The binder, a nanobody, covers a surface formed by the end of a short helix, the loop that follows it, a pair of strands joined by a turn, and a neighbouring loop. The target is a peptidase inhibitor I78 family protein from Sphingomonas, possibly a single domain of it. All structures and effects on binding described here come from prediction, not from experiment.

Target sequence: MAAAVLLSGCATGTSGSSSAEGAMCNANAAEKFVGRPLEGNQEAAQRAAAARVVRTYITGSALTMDFRQDRLNIETTPEGIITQVSCG

Starting nanobody: EVQLVESGGGLVQAGGSLRLSCAASGFPLSINLVTWYRQAPGKEREWVAAISPGGTTNYADSVKGRFTISRDNSKNTVYLQMNSLKPEDTAVYYCNVFRRLSKDLAVDYWGQGTQVTVSS

Backbone model:
Amino acid sequence: MAAAVLLSGCATGTSGSSSAEGAMCNANAAEKFVGRPLEGNQEAAQRAAAARVVRTYITGSALTMDFRQDRLNIETTPEGIITQVSCG
Amino acid sequence: EVQLVESGGGLVQAGGSLRLSCAASGFPLSINLVTWYRQAPGKEREWVAAISPGGTTNYADSVKGRFTISRDNSKNTVYLQMNSLKPEDTAVYYCNVFRRLSKDLAVDYWGQGTQVTVSS
């Protein structure tokens, strides 16, 4: 039976990026977003970095130790202000 | 002890200008992200402008072109020049400094705020 409808909302990070293919993340291109709120700026920062995926975190949060060359990492303050960006 | 002190607020007619100051003691502002926020009565605190350690400035759309954030390292002070003021700019303005102490530890410092009132 089509309970498969429950699958629909699952996609974590369904940010709809159409950026270049994943090997090209460029954090320097997103540096201009440092100091802006993450709200309303996440997709623009992702596009500027050409990243396929984004991970956000507050300073001091535990992060997985995996490296993804197509991922933009965005650090924020507790108030949600972007403090640094990196690829990995 | 670390302190941030805002000053420069006051009452001004619409179309006028004010320059706010955020002076720090106990640590240098030059290597920290400094942000101005404002809070009008009955509203949530709103981000206004920021200057990064690298000198990159960013502004809320509502103030872009009218407000300018700058830093004078010799005085350990960040300024917010506010031109073409509107009644909608009426708020208490707060200076916030995000100070990183290590890769995993940061402290936010807040000033007590300075009142800006723009009369129509």
């Amino acid at each position: 039976m089509a309970a498969a409808v429950l699958l629909s909302g699952c996609a974590t990070g369904t940010s709809g990026s159409s950026s270049a293919e994943g090997a090209m993340c460029n954090a320097n291109a997103a540096e201009k977003f440092v100091g802006r709120p993450l709200e309303g700026n996440q997709e623009a920062a992702q596009r500027a970095a050409a990243a396929r995926v984004v991970r956000t975190y507050i300073t001091g949060s535990a992060l997985t130790m995996d490296f993804r060359q197509d991922r933009l990492n965005i650090e924020t303050t507790p108030e949600g202000i972007i403090t640094q960006v990196s690829c990995g | 002890e670390v302190q941030l002190v805002e000053s420069g607020g006051g009452l001004v007619q619409a179309g006028g200008s004010l320059r706010l100051s955020c002076a720090a003691s106990g640590f240098p502002l030059s290597i920290n992200l400094v942000t101005w926020y404002r809070q009008a009565p009955g509203k949530e605190r709103e981000w206004v402008a920021a200057i990064s350690p690298g000198g990159t400035t960013n502004y809320a759309d509502s103030v872009k072109g009218r407000f300018t954030i700058s830093r004078d390292n010799s005085k350990n002070t960040v300024y917010l020049q506010m031109n073409s003021l509107k009644p909608e700019d009426t708020a208490v303005y707060y200076c916030n400094v995000f100070r990183r102490l290590s890769k995993d530890l940061a402290v936010d410092y807040w000033g007590q705020g300075t009142q800006v009132t723009v009369s129509s």

Residues are numbered sequentially along each chain, without an antibody numbering scheme. Substitutions are always in the nanobody, and each variant is compared with the parent, the best design up to that point.

## Variant 1: N58E

Asn58 in CDR2 hydrogen-bonds to the target's Arg36 and to the backbone of Lys32 and Val34. Glutamate here brings a large predicted loss, and no reliable binding pose emerges. Although it could in principle pair with Arg36, it is longer and cannot donate hydrogen bonds, so it probably fits this backbone poorly.

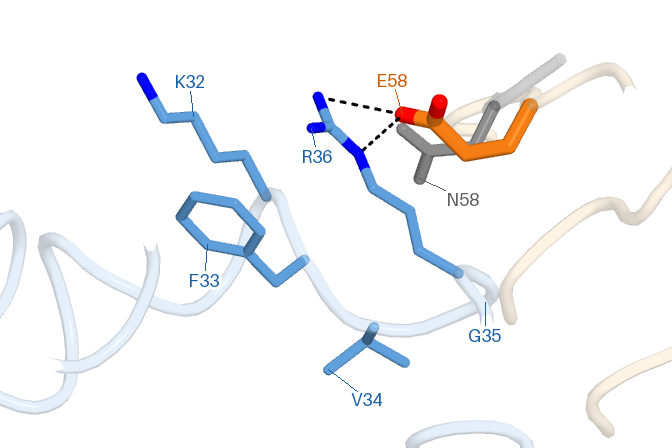
N58E beside target residues Lys32 to Arg36, with the old side chain gray, the new one orange and the target's residues blue. These views use one predicted model apiece and draw its polar contacts as dashes; the text counts only contacts that most of the models share.

## Variant 2: R100N

Arg100 in CDR3 forms a salt bridge with the target's Glu75. The variant is predicted to bind far worse and cannot be placed with confidence. Asparagine is short and neutral, so loss of the charge pair is the likely cause.

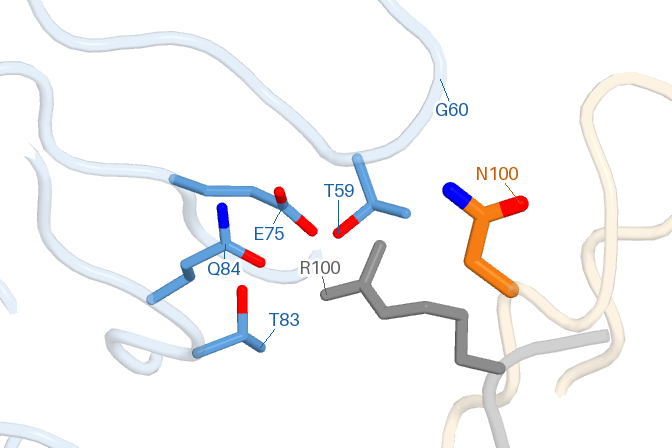
R100N with target Thr59, Glu75 and Gln84.

## Variant 3: L33Y+A50V+F98T

Leu33 (CDR1) and Ala50 (CDR2) rest against the target's Gly35, while Phe98 (CDR3) lies against Thr59, Thr77 and Thr83. The combination comes out far behind in the prediction, with no dependable pose. Crowding at Gly35 and removal of the aromatic ring are both plausible causes.

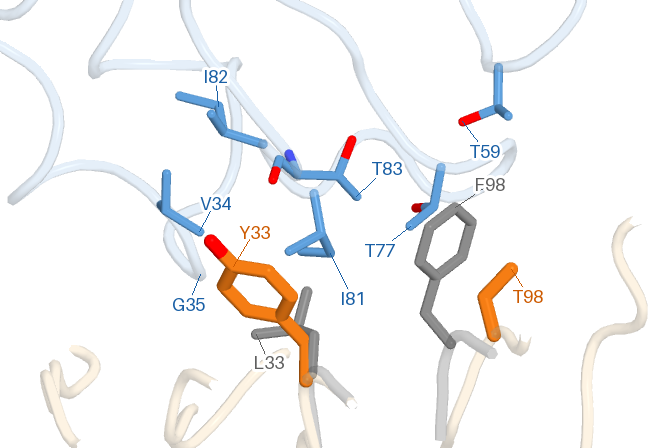
L33Y and F98T laid onto the parent's pose, near target Gly35, Thr59, Thr77 and Thr83.

## Variant 4: F98Y

This substitution adds a hydroxyl to the ring lying on the target's threonine patch. It is predicted to be beneficial and becomes the parent. Tyr98 keeps the threonine contacts, hydrogen-bonds to Thr59 and also reaches Pro78, although the binder's Leu33 loses contact with Gly35. Threonines offer both methyl and hydroxyl groups, which probably suits a ring with a polar tip.

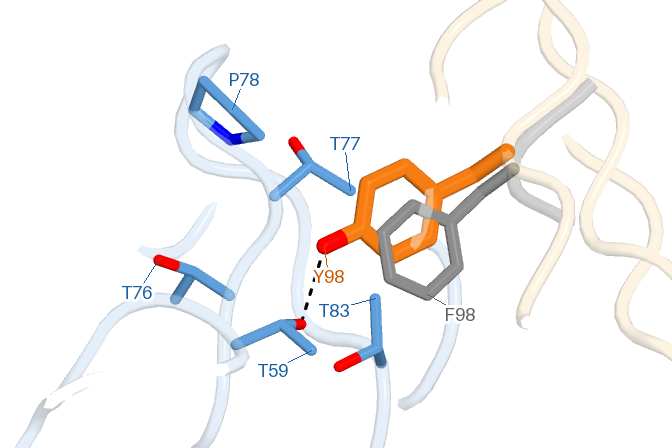
F98Y with target Thr59, Thr77, Pro78 and Thr83.

## Variant 5: Y98L+R100Y+A106T

These CDR3 substitutions replace Tyr98 on the threonine patch, Arg100 opposite the target's Glu75, and Ala106, which grazes Thr59. Together they are expected to hurt badly, and the pose is uncertain. Losing the salt bridge could suffice, as variant 2 suggests, but the tyrosine's hydrogen bond goes too.

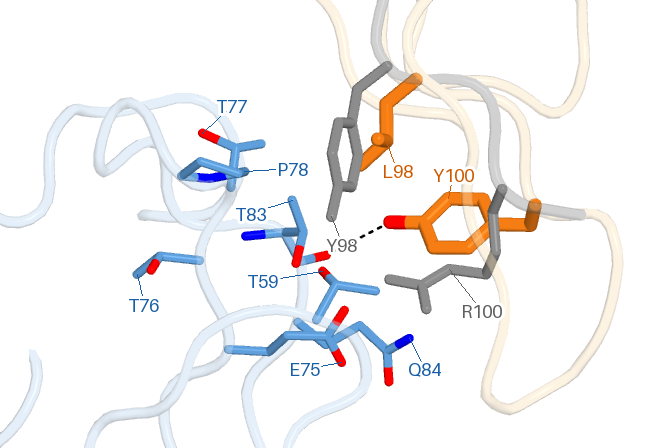
Y98L and R100Y with target Thr59, Glu75, Thr77 and Thr83.

## Variant 6: A50W+Y98T+D104T

Ala50 sits against the target's Gly35, Tyr98 covers the threonines, and Asp104 in CDR3 contacts Gly60. The result is a large predicted loss without a credible pose. Tryptophan may not fit where alanine meets the glycine, and threonine probably covers too little of the patch; their effects cannot be separated.

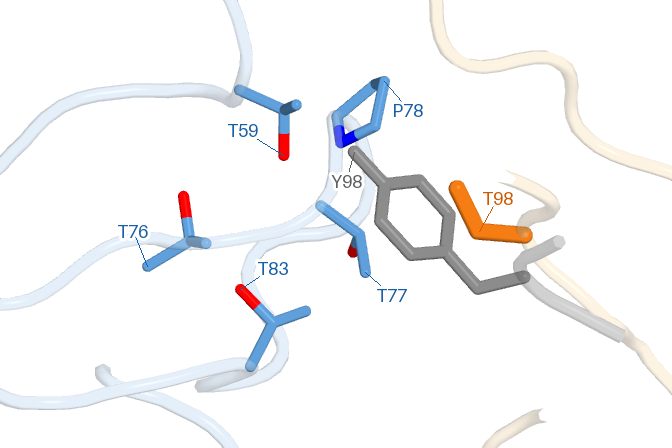
Y98T laid onto the parent's pose, with target Thr59, Thr77, Pro78 and Thr83.

## Variant 7: A50M+R100M

Methionine replaces both Ala50, next to the target's Gly35, and Arg100, the partner of Glu75. This pair is predicted to be strongly deleterious, and no convincing complex forms in the model. Methionine has much of arginine's length but no charge, and it may also crowd Gly35.

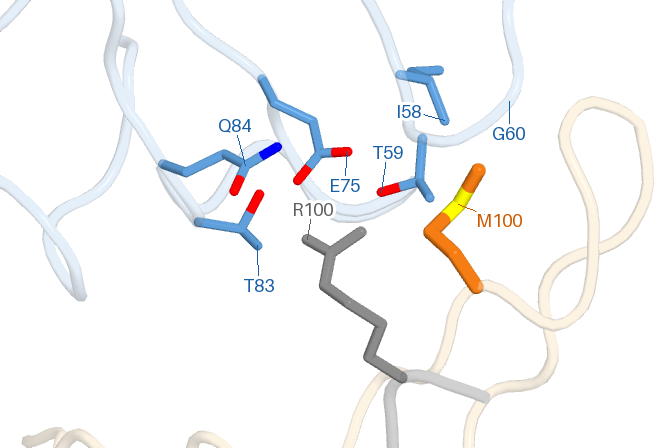
R100M laid onto the parent's pose, with target Thr59, Glu75 and Gln84.

## Variant 8: D104E+D108F

In CDR3, Asp104 contacts the target's Gly60 and Asp108 just brushes Pro78. The variant comes out behind in the prediction. Phe108 settles against Thr77 and Pro78, while Glu104 only grazes Gly60. The binder's Tyr98 gains a hydrogen bond to Glu75 but leaves Pro78, and its Leu33 returns to Gly35. The new ring may compete with Tyr98, though the contacts do not clearly explain the loss.

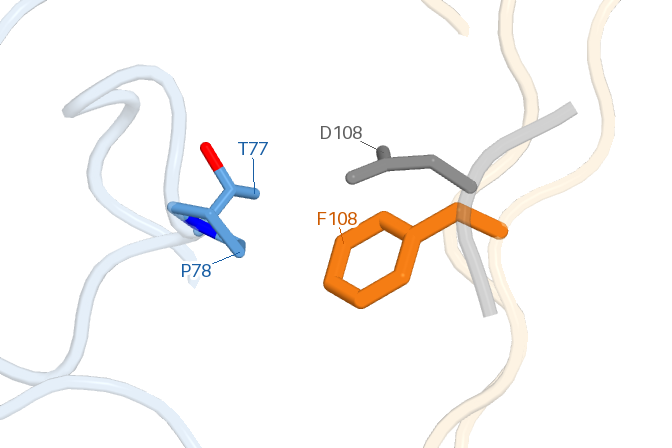
D108F with target Thr77 and Pro78.

## Variant 9: G54S+T56V

In CDR2, Gly54 has no consistent target contact, and Thr56 lightly touches the target's Lys32 and Val34. The pair gives a predicted gain and is carried forward. Val56 now rests against Lys32, Ser54 skims Glu31, and the binder's Leu33 regains Gly35. Valine may suit the aliphatic part of the lysine better than threonine does, but neither substitution is tested alone.

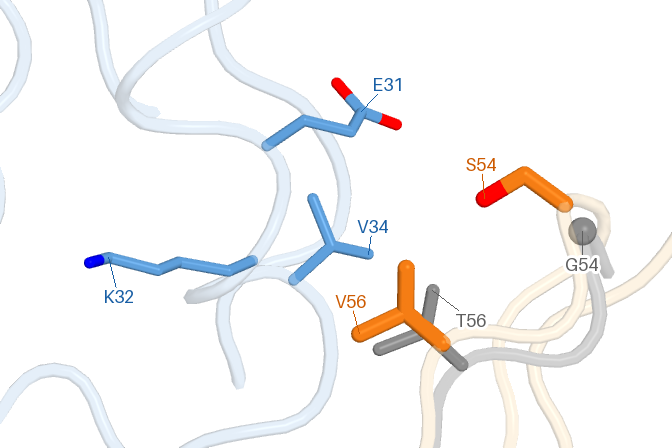
T56V and G54S with target Glu31, Lys32 and Val34.

## Variant 10: S52R+Y98R+D104N

Ser52 in CDR2 lies against the target's Val34, Tyr98 occupies the threonine patch, and Asp104 now only grazes Thr59 and Gly60. This variant is predicted to bind much worse, with no trustworthy pose. Both arginines bring long, charged side chains to uncharged sites, which may be responsible.

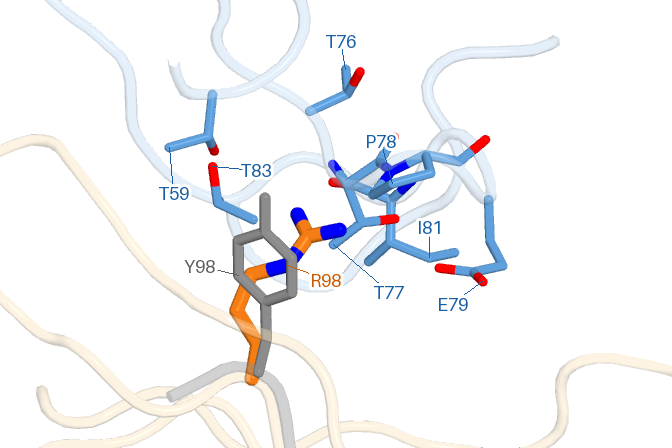
Y98R laid onto the parent's pose, with target Thr59, Thr77, Pro78 and Thr83.

## Variant 11: A50L+Y98F+D104L

Ala50 adjoins the target's Gly35, Tyr98 hydrogen-bonds to Thr59, and Asp104 lies at the edge of Thr59 and Gly60. The substitutions are expected to hurt severely and leave the pose unresolved. Phenylalanine supported a pose in the starting design, so suspicion falls more on the leucines, especially the added bulk at position 50.

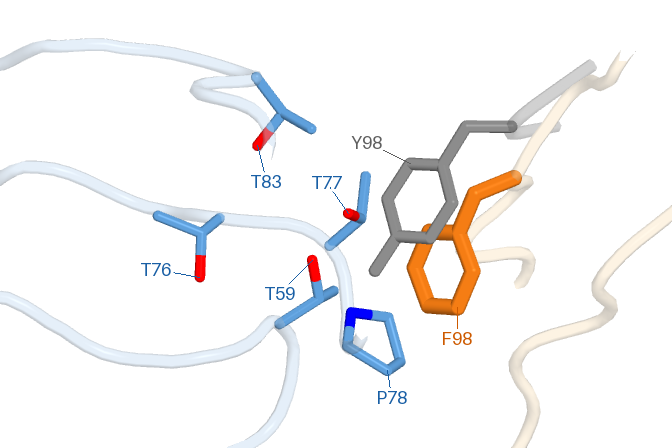
Y98F laid onto the parent's pose, with target Thr59, Thr77, Pro78 and Thr83.

## Variant 12: N58R+L105Y

Asn58 bonds to the target's Lys32, Val34 and Arg36, whereas Leu105 in CDR3 makes only slight contact with Thr59. The prediction puts this variant far behind. Arg58 instead meets Glu31 and hydrogen-bonds to Gln84, and Tyr105 has no lasting contact. The binder's Val56 leaves Lys32, and its Tyr98 no longer lies against Thr59 or Pro78. Like glutamate, arginine is probably too long for the asparagine's site, and the binder appears to shift.

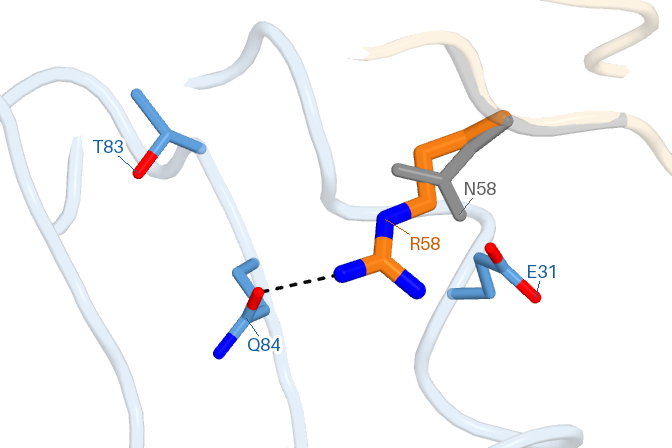
N58R with target Glu31, Thr83 and Gln84, the parent being laid onto the variant's pose.

## Variant 13: Y98F+L105Y+D108L

Tyr98 hydrogen-bonds to the target's Thr59, while Leu105 and Asp108 brush Thr59 and Pro78, respectively. The combination is predicted to be neutral, so the parent stays. Phe98 keeps the threonines but loses the hydrogen bond and Pro78. Leu108 takes up Pro78 and the binder's Leu33 reaches Thr83, which may compensate. Tyr105 stays peripheral, and its tolerance here points to N58R as the main problem in variant 12.

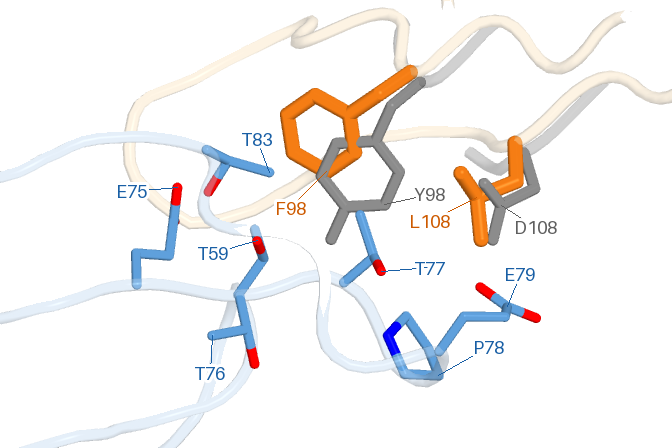
Y98F and D108L with target Thr59, Thr77, Pro78 and Thr83.

## Variant 14: K103P+D104N+D108S

These CDR3 residues all touch the target lightly: Lys103 at Thr59 and Glu75, Asp104 at Thr59 and Gly60, and Asp108 at Pro78. The variant is predicted to bind better and becomes the parent. Pro103 and Asn104 keep the same faint contacts, Ser108 grazes Glu79, and the binder's Leu33 leaves Gly35. These contacts do not explain the gain. Proline may stiffen the loop, and removing the aspartates may ease repulsion from the target's Glu75 and Glu79.

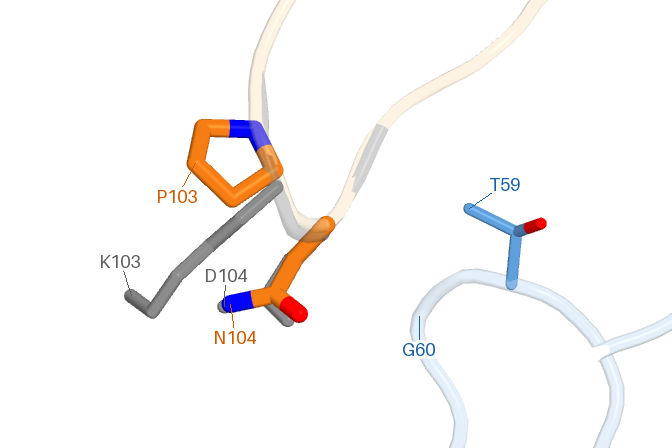
K103P and D104N with target Thr59 and Gly60.

## Variant 15: S102T+L105Q

In CDR3, Ser102 makes no regular target contact and Leu105 skims the target's Thr59. Predicted binding is essentially unchanged, and the parent is retained. Thr102 and Gln105 remain just as marginal, which probably explains the tolerance.

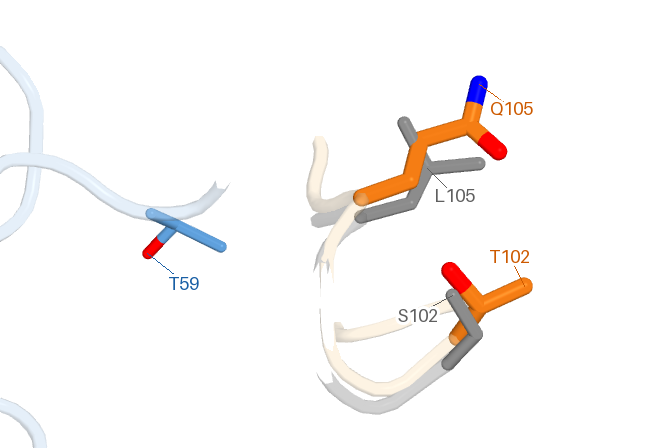
L105Q and S102T with target Thr59.

## Variant 16: Y98F+N104D

Tyr98 holds the target's threonine patch and Pro78, while Asn104 brushes Thr59 and Gly60. Reverting both is predicted to be deleterious, and neither change is kept. Phe98 again lacks the Thr59 hydrogen bond and the Pro78 contact, whereas Asp104 touches what asparagine did. The loss mirrors variant 4, although the restored negative charge may contribute.

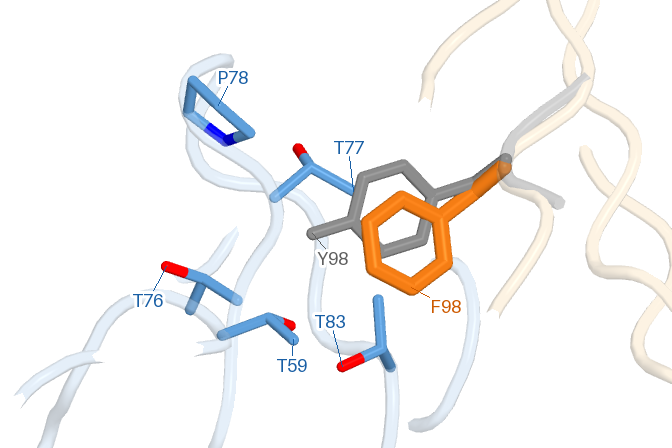
Y98F with target Thr59, Thr77, Pro78 and Thr83.

## The resulting design and the target's preferences

The best design overall is variant 14, which carries G54S+T56V+F98Y+K103P+D104N+D108S. It is predicted to bind far better than the starting nanobody, with moderate confidence in the modelled interface.

Final sequence: EVQLVESGGGLVQAGGSLRLSCAASGFPLSINLVTWYRQAPGKEREWVAAISPSGVTNYADSVKGRFTISRDNSKNTVYLQMNSLKPEDTAVYYCNVYRRLSPNLAVSYWGQGTQVTVSS

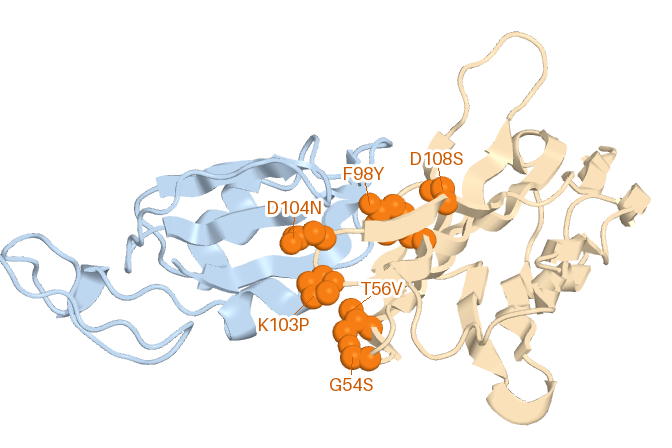
The final complex, with the target pale blue, the binder pale orange and the side chains that differ from the start as orange spheres.

The predictions favor a binder that holds the target in three places. Asn58 supplies a compact amide for the target's Arg36 and the backbone of Lys32 and Val34. Tyr98 supplies a ring and a hydroxyl for the patch of Thr59, Thr77, Pro78 and Thr83, with phenylalanine a less favored alternative. Arg100 supplies a long, positive side chain for Glu75.

Around these, the small Ala50 fits against the target's Gly35 and Val56 against Lys32. Two framework residues also take part, though neither is varied: Trp47 hydrogen-bonds to the Gly35 backbone and contacts Arg36, Pro37 and Ile81, and Trp110 lies against Glu79. At the CDR3 rim, proline at binder position 103 and neutral polar residues at 104 and 108 are favored as a group, while 102 and 105 appear permissive.

The predictions argue against long, charged residues at binder position 58 and against losing the charge at 100. They also disfavor non-aromatic residues at 98 and anything larger than alanine at 50, although those changes are only seen in combination with others.